# Fitting a nanobody to a basic and hydrophobic face of ribonuclease P protein

This site on the ribonuclease P protein component posed a mixed chemical problem. Its helices and strands presented nonpolar side chains among lysines and arginines, so a binder had to cover a greasy surface while accommodating charged groups that are costly to remove from water.

Target sequence: MRRSLTKSERLGKLSDIKRTFASGKRFSAPGAKLVFKTNELEYSRFMVTLVRNYGNSIQRNRAKRIGKEVFRLNKHRIKPGFDIVMVFFPNEDNYLPRETQMLKLLKKAGLYSSGGTQD

Starting nanobody sequence: QVQLVESGGGLVQPGGSLRLSCAASGSTSGLIGMGWYRQAPGEQRESVASMYGNGTTAYADSVKGRFTISRDNAKNTVALQMNSLKPEDTAVYYCHALFYEDGEMVDYWGQGTQVTVSS

Here is the predicted structure of the unmutated complex.
């Protein structure tokens, strides 16, 4: 039986993506949308994706890198057992604005554990 | 490449009914869901009803119980049955399809069809 390592935390299989959108809960903010659904795993899986007309290749690559980094740095504060899709629309391509946006959405969704008082 | 072909708009009296139809032509690998949006003059385009690949539906609160989205057999087509129409339902209605292609979310839109509810 095959096991995913770092890929085990990636949501990338089309059937899983379809399931997440079909039955998941949704929250939106200017520049981003969060879609998420419970999975049958002991951990969460993450995907950052963009709308097609997001921008040029430099902007797209930066946005994806930023979104993945926010998940990576915060994964221990994100509730396990969910498939999570973050969709970016054109907006700020800077780390701090995107981190703030993403964490706000995760908090609204009840997926972010505030284990300490932070901004 | 996907094209959305829609039909069924028109003028109707309050309390009346209309049925909109939309078919997606082209490759459907990657199709996440289809549905309907509407836009009244001077307003933002808003979601009305959506159907996903597993048959799950979602409706705007303002249309629940009056509108029914359905899938016509095996053709990646959706229909919107609109009953008990109100003047507030007057808008251009757009067929929408959401795809996941090459790592990106892609929105496809139909040309729009006018629905006018007026005495």
């Amino acid at each position: 039986m095959r096991r995913s390592l770092t890929k085990s935390e990636r949501l990338g299989k089309l059937s899983d993506i379809k399931r997440t959108f079909a039955s998941g809960k949704r929250f939106s903010a200017p520049g981003a949308k969060l879609v998420f659904k419970t999975n049958e795993l002991e951990y969460s899986r993450f995907m950052v994706t963009l709308v097609r007309n997001y921008g040029n290749s430099i902007q797209r690559n930066r946005a994806k890198r930023i979104g993945k980094e926010v998940f990576r740095l915060n994964k221990h504060r994100i509730k396990p057992g969910f498939d999570i899709v973050m969709v970016f629309f054109p907006n700020e391509d800077n780390y701090l604005p995107r981190e703030t946006q993403m964490l706000k959405l995760l908090k609204k969704a009840g997926l972010y554990s505030s284990g300490g008082t932070q901004d | 490449q996907v094209q959305l072909v829609e039909s069924g708009g028109g003028l109707v009296q309050p309390g009346g009914s209309l049925r909109l139809s939309c078919a997606a032509s082209g490759s459907t690998s990657g199709l996440i869901g289809m549905g309907w949006y509407r836009q009244a003059p001077g307003e933002q385009r808003e979601s009305v009803a959506s159907m996903y690949g597993n048959g799950t539906t979602a409706y705007a609160d303002s249309v629940k119980g009056r509108f029914t989205i359905s899938r016509d057999n095996a053709k990646n087509t959706v229909a919107l049955q609109m009953n008990s129409l109100k003047p507030e339902d007057t808008a251009v209605y757009y067929c929408h399809a959401l795809f996941y292609e090459d790592g990106e979310m892609v929105d496809y839109w139909g040309q729009g069809t006018q629905v006018t509810v007026s005495s």

Every structure and binding effect here was a computed estimate, plausible perhaps but never measured. Numbering is sequential along each chain and follows no antibody scheme.

In the starting model, binder Ile32 in CDR1, Tyr52 in CDR2, and Leu98 and Met105 in CDR3 gathered around target Phe21. Binder Glu101 and Glu104 paired with target Arg52 and Arg60, respectively. Each variant was made from, and compared with, the best design so far, called the current lead.

## 1. Binder positions 31, 52, 100 and 104

Predicted affinity for the p.Leu31Ile + p.Tyr52Met + p.Tyr100Val + p.Glu104Phe variant went down. Binder Tyr52 had hydrogen-bonded to target Arg26, Tyr100 had covered target Leu14, Ile17 and Met47, and Glu104 had paired with target Arg60, whereas Leu31 only grazed target Lys18. The variant could not be placed reliably. Losing the tyrosine rings and the charge was a plausible cost, but no single substitution could be blamed.

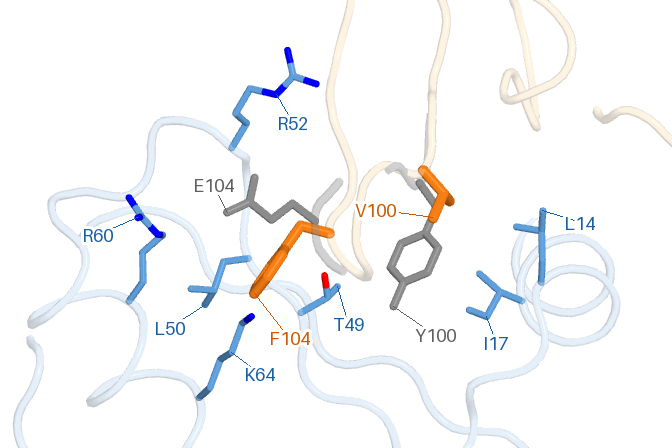
Substitutions p.Tyr100Val + p.Glu104Phe are laid onto the earlier pose, with old side chains gray, new ones orange, and target residues, including Leu14, Ile17 and Arg60, blue. These views use one predicted model apiece and draw its polar contacts as dashes; the text counts only contacts that most of the models share.

## 2. Binder positions 52, 56, 98 and 105

Modelled next was p.Tyr52Phe + p.Thr56Phe + p.Leu98Phe + p.Met105Leu, which appeared to impair binding. The original residues had all rested against target Phe21 or Ala22. Phenylalanine at 52 lacked the hydroxyl for bonding to target Arg26, and the added rings may have crowded the helix, although no dependable pose was available to check this.

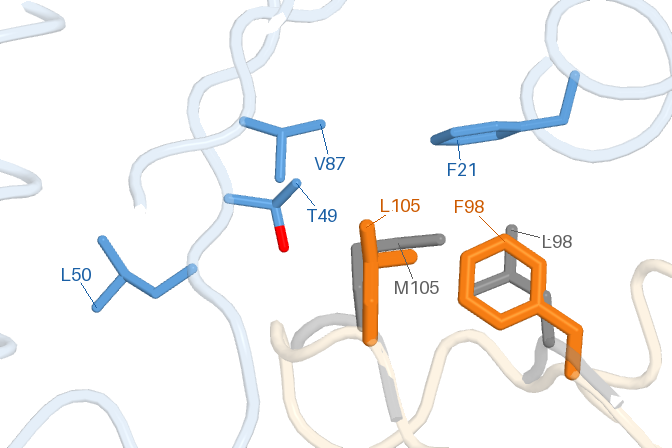
Substitutions p.Leu98Phe + p.Met105Leu are shown with target Phe21, Thr49, Leu50 and Val87.

## 3. Binder positions 104 and 105

For p.Glu104Trp + p.Met105Asn, the predicted interface was weaker. Tryptophan could not replace the salt bridge to target Arg60, and asparagine put a short polar amide where methionine had lain against target Phe21, Thr49 and Val87. Either mismatch could have contributed, but the new geometry was uncertain. The starting design remained the current lead.

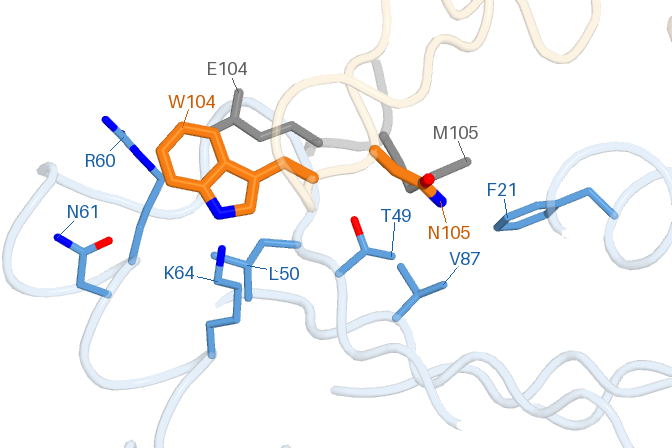
Substitutions p.Glu104Trp + p.Met105Asn are shown with target residues including Phe21, Arg60, Lys64 and Val87.

## 4. Binder position 107

What p.Asp107Asn did was boost predicted binding, and it was carried forward. Neither the acid nor the amide at this CDR3 position touched the target consistently. Over in CDR2, binder Asn54 gained packing against target Ala22, and Thr56 gained a hydrogen bond to that alanine's backbone. Removing the charge may have shifted how the loops settled, so the benefit was presumably indirect.

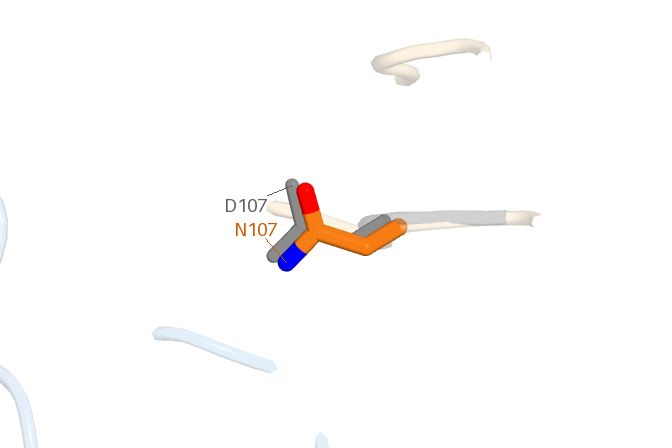
Substitution p.Asp107Asn is shown with no target residue near enough to draw.

## 5. Binder positions 33, 53, 54 and 105

After p.Gly33Asn + p.Gly53Asp + p.Asn54Gly + p.Met105Leu, the binder was predicted to hold the target more tightly, and this variant became the current lead. Asp53 formed a salt bridge with target Lys18, where glycine had made no stable contact. Leu105 preserved methionine's packing against target Phe21, Thr49, Val51 and Val87, and its main-chain hydrogen bonds to Leu50 and Arg52. Binder position 33 stayed off the target, and position 54 let go of target Ala22.

Elsewhere, binder Glu104 gained a salt bridge to target Lys64 and traded packing on Arg52 for Leu50. Binder Leu98 lost target Phe21, and Tyr100 lost target Leu14. Better charge pairing was a reasonable explanation for the net gain, although the substitutions were not separated.

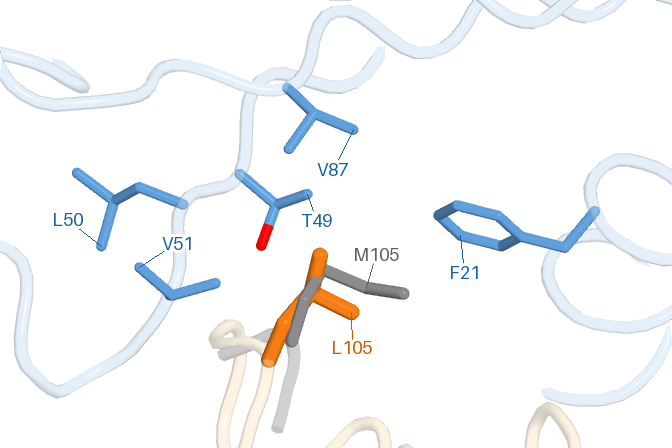
Substitution p.Met105Leu is shown with target Phe21, Thr49, Leu50, Val51 and Val87.

## 6. Binder position 54

Variant p.Gly54Met behaved in the model as roughly equivalent to the current lead. Neither residue engaged the target steadily, so the extra hydrophobic bulk apparently found nothing to cover. Glycine was kept.

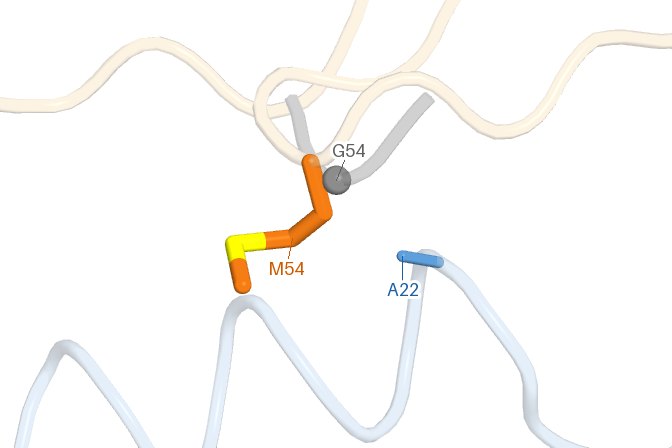
Substitution p.Gly54Met is shown with target Ala22.

## 7. Binder positions 52, 53, 103 and 104

Predicted affinity for p.Tyr52Lys + p.Asp53Ser + p.Gly103Asp + p.Glu104Val fell sharply. The variant removed the carboxylates that had paired with target Lys18, Arg52, Arg60 and Lys64, and put a positive charge where tyrosine had met target Arg26. It also added a side chain to Gly103, whose backbone had bonded to target Thr49. No trustworthy pose emerged, so poorer charge matching remained an inference.

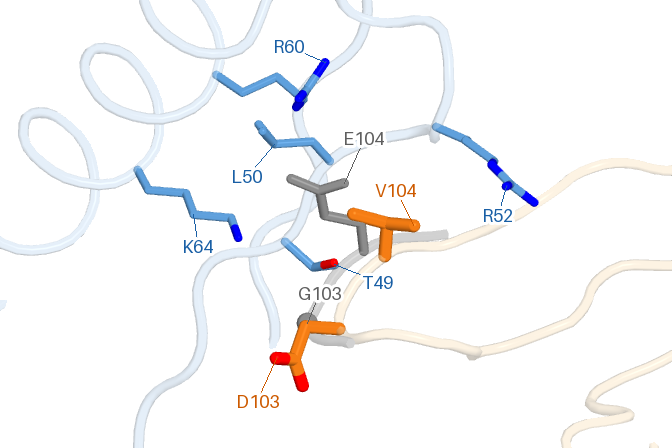
Substitutions p.Gly103Asp + p.Glu104Val are shown with target Thr49, Leu50, Arg52, Arg60 and Lys64.

## 8. Binder position 101

Modelled alone, p.Glu101Ser appeared to impair binding severely. Glutamate had held target Arg52 through a salt bridge and a backbone hydrogen bond, and serine kept neither. Binder Glu104 now leaned on that arginine but lost target Leu50 and Lys64, while Leu105 lost target Val51. This suggested that the long acidic side chain also helped seat the neighbouring stretch of CDR3.

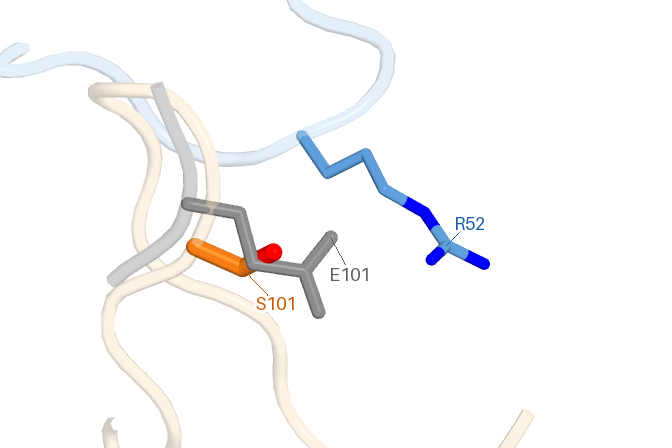
Substitution p.Glu101Ser is shown with target Arg52.

## 9. Binder position 105

For p.Leu105Glu, the computed interface was far weaker. Leucine had sat among target Phe21, Thr49, Val51 and Val87, and the variant had no well-defined pose. Despite the target's positive charge, a carboxylate in this largely nonpolar patch would probably shed its water with little compensation.

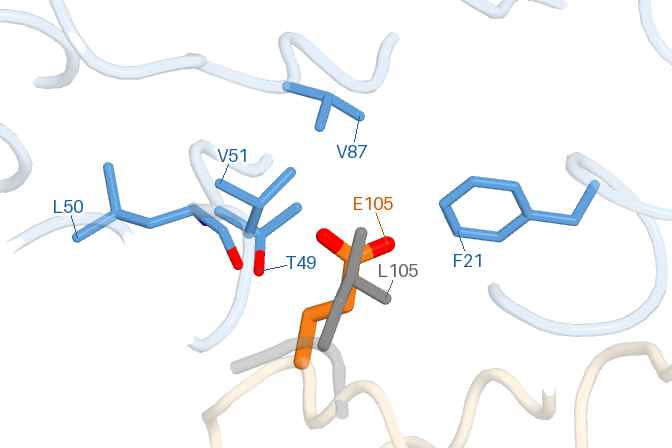
Substitution p.Leu105Glu is shown with target Phe21, Thr49, Leu50, Val51 and Val87.

## 10. Binder position 105

The effect of p.Leu105Ile was to reduce predicted binding greatly. Isoleucine matched leucine in size and hydrophobicity, yet the complex could not be modelled with confidence. Branching at the beta carbon may have fitted poorly where the main chain ran close against target Leu50 and Arg52.

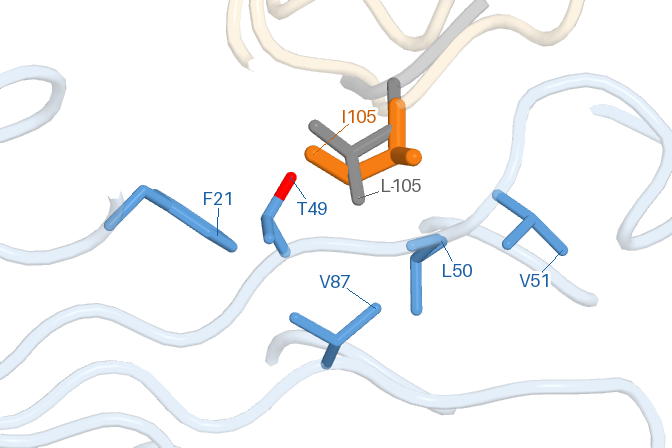
Substitution p.Leu105Ile is shown with target Phe21, Thr49, Leu50, Val51 and Val87.

## 11. Binder positions 28 and 99

After p.Thr28Leu + p.Phe99Leu, the binder was expected to grip more tightly than the current lead, and both substitutions were carried forward. Position 28 in CDR1 only brushed target Lys18 before and after, and position 99 in CDR3 made no persistent contact in either form. The contacts did not explain the gain.

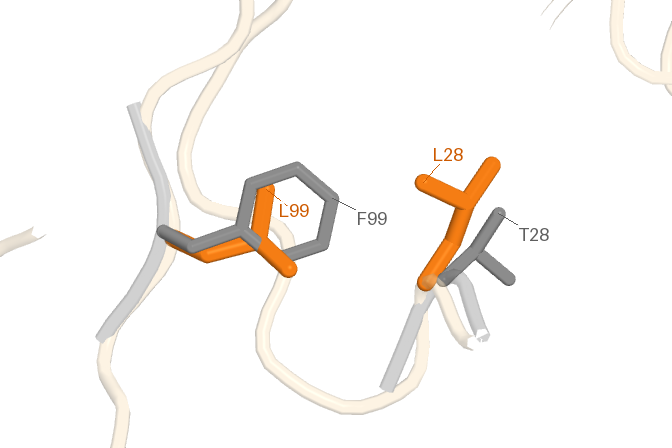
Substitutions p.Thr28Leu + p.Phe99Leu are shown with no target residue near enough to draw.

## 12. Binder positions 52 and 56

Variant p.Tyr52Trp + p.Thr56Met behaved as a poorer binder in the prediction. Tryptophan still covered target Phe21 and Ala22 but lost tyrosine's hydrogen bond to Arg26. Met56 reached target Ser23, whereas threonine had by then only skimmed Ala22. The added packing may not have repaid the lost hydrogen bond, although either substitution could have been responsible.

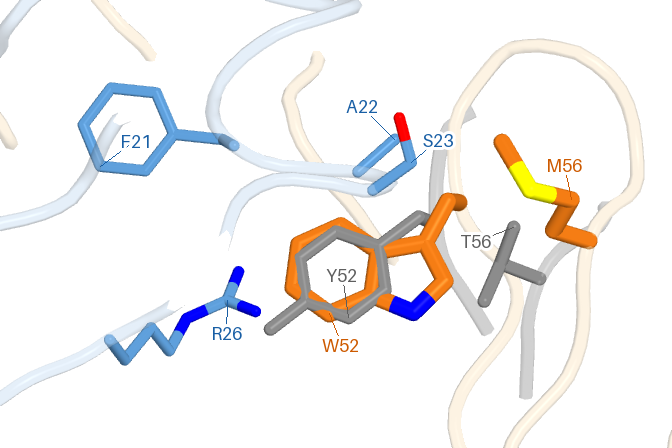
Substitutions p.Tyr52Trp + p.Thr56Met are shown with target Phe21, Ala22, Ser23 and Arg26.

## 13. Binder positions 52 and 100

Predicted affinity for p.Tyr52Ile + p.Tyr100Trp dropped steeply. Isoleucine offered neither a ring for target Phe21 nor a hydroxyl for Arg26. Tryptophan may have been too broad for the surface of target Leu14, Ile17 and Met47, all of which Tyr100 touched in the current lead. With no reliable pose, these possibilities stayed unresolved.

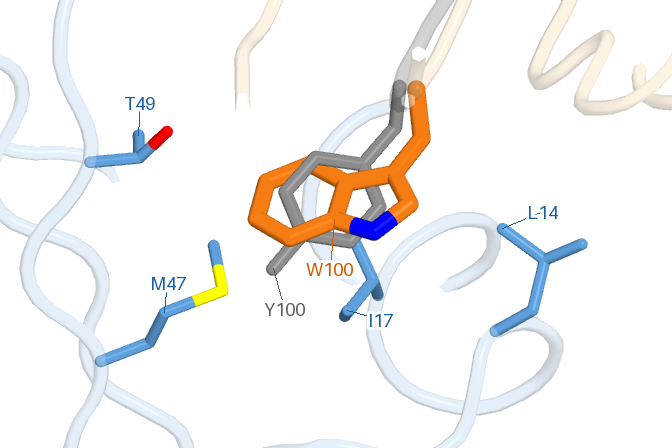
Substitution p.Tyr100Trp is shown with target Leu14, Ile17, Met47 and Thr49.

## 14. Binder position 105

When p.Leu105Phe was modelled, it appeared to weaken binding drastically. Leucine had nestled against target Phe21, Thr49, Leu50, Val51 and Val87, and the variant found no convincing placement. A rigid ring was probably too large to fit there while preserving the main-chain pairing.

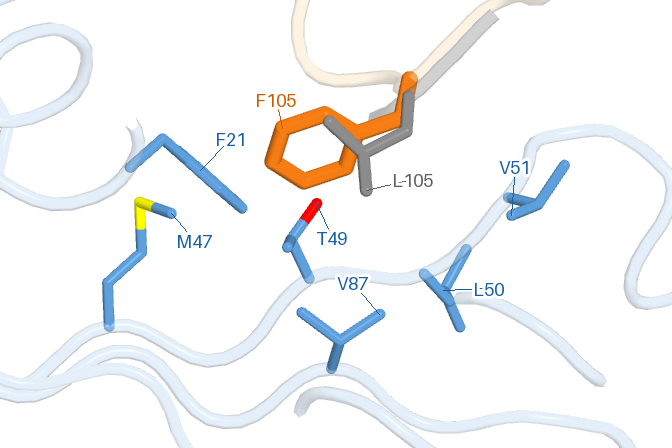
Substitution p.Leu105Phe is laid onto the earlier pose, with target residues including Phe21, Met47, Val51 and Val87.

## 15. Binder positions 104 and 105

For p.Glu104Val + p.Leu105Ile, the modelled interface was much weaker. Val104 touched target Leu50 and Arg52 but forfeited the salt bridges to Arg52, Arg60 and Lys64. Ile105 kept the main-chain bonds and its contact with target Phe21 and Thr49, yet no longer packed against Leu50, Val51 or Val87. Binder Ile32 also lost target Lys18, and Glu101 lost its backbone bond to target Arg52. Because isoleucine alone had already been very costly, valine's share could not be judged.

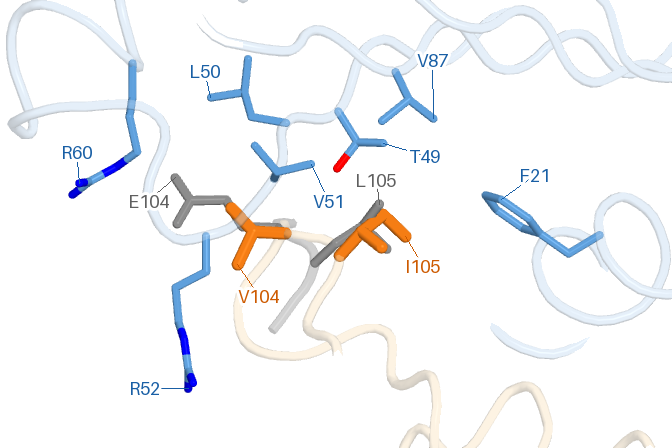
Substitutions p.Glu104Val + p.Leu105Ile are shown with target residues including Phe21, Arg52, Arg60 and Val87.

## 16. Binder positions 30, 53, 100 and 105

What p.Gly30Lys + p.Asp53Leu + p.Tyr100Gln + p.Leu105Gln did was cut predicted binding heavily. Lysine replaced a glycine lying close to target Leu14 and Lys18, while Leu53 removed the acid paired with Lys18. The glutamines put polar amides where tyrosine and leucine had covered nonpolar surface. Any of these could have hurt, and the pose was too uncertain to say more.

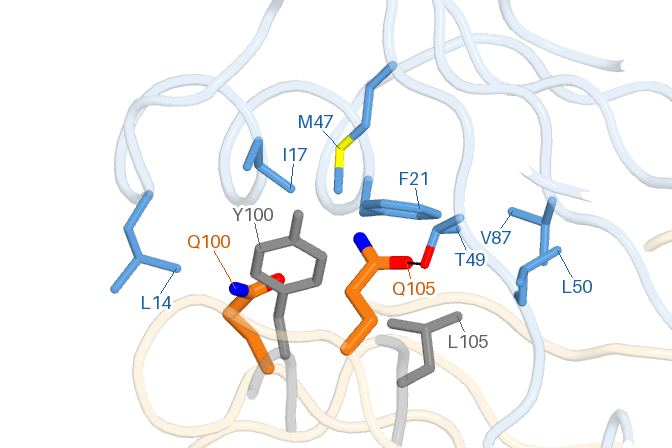
Substitutions p.Tyr100Gln + p.Leu105Gln are shown with target residues including Leu14, Ile17, Phe21 and Val87.

## The final design and what the target favored

Variant 11 was the best overall, with a confidently modelled interface and far better predicted binding than the start. It carried p.Thr28Leu + p.Gly33Asn + p.Gly53Asp + p.Asn54Gly + p.Phe99Leu + p.Met105Leu + p.Asp107Asn.

Final sequence: QVQLVESGGGLVQPGGSLRLSCAASGSLSGLINMGWYRQAPGEQRESVASMYDGGTTAYADSVKGRFTISRDNAKNTVALQMNSLKPEDTAVYYCHALLYEDGELVNYWGQGTQVTVSS

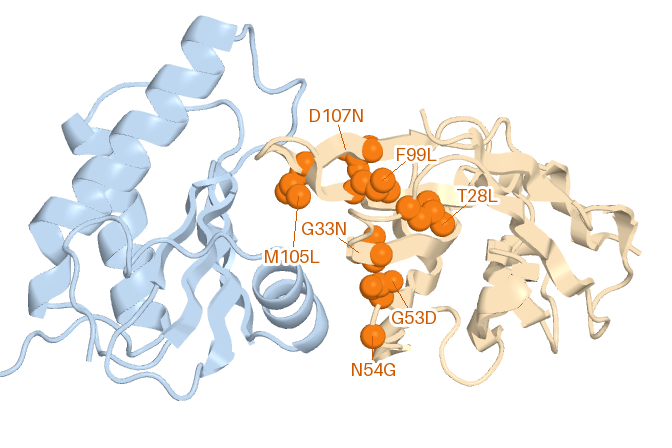
The whole final complex is shown with the target pale blue, the binder pale orange, and side chains that differ from the start as orange spheres.

The predictions favored a CDR3 whose backbone paired with target Leu50 and Arg52 and set a well-fitted aliphatic side chain at position 105 against target Phe21 and Val87. Leucine or methionine served there, whereas glutamate, isoleucine and phenylalanine were each strongly disfavored. Tyrosines at binder positions 52 and 100 covered the adjoining nonpolar surface, with Tyr52 also bonding to target Arg26, although both were changed only in combinations.

Around that core, the predictions favored acids with specific partners: binder Glu101 for target Arg52, Glu104 for target Arg52, Arg60 and Lys64, and Asp53 for target Lys18. Only Glu101 was tested alone. Negative charge was not helpful everywhere, since neutralizing binder Asp107, which had no steady target partner, improved predicted binding. The changes to avoid, on this evidence, were removing the paired acids, giving up the tyrosines, and putting polarity, beta branching or aromatic bulk at position 105.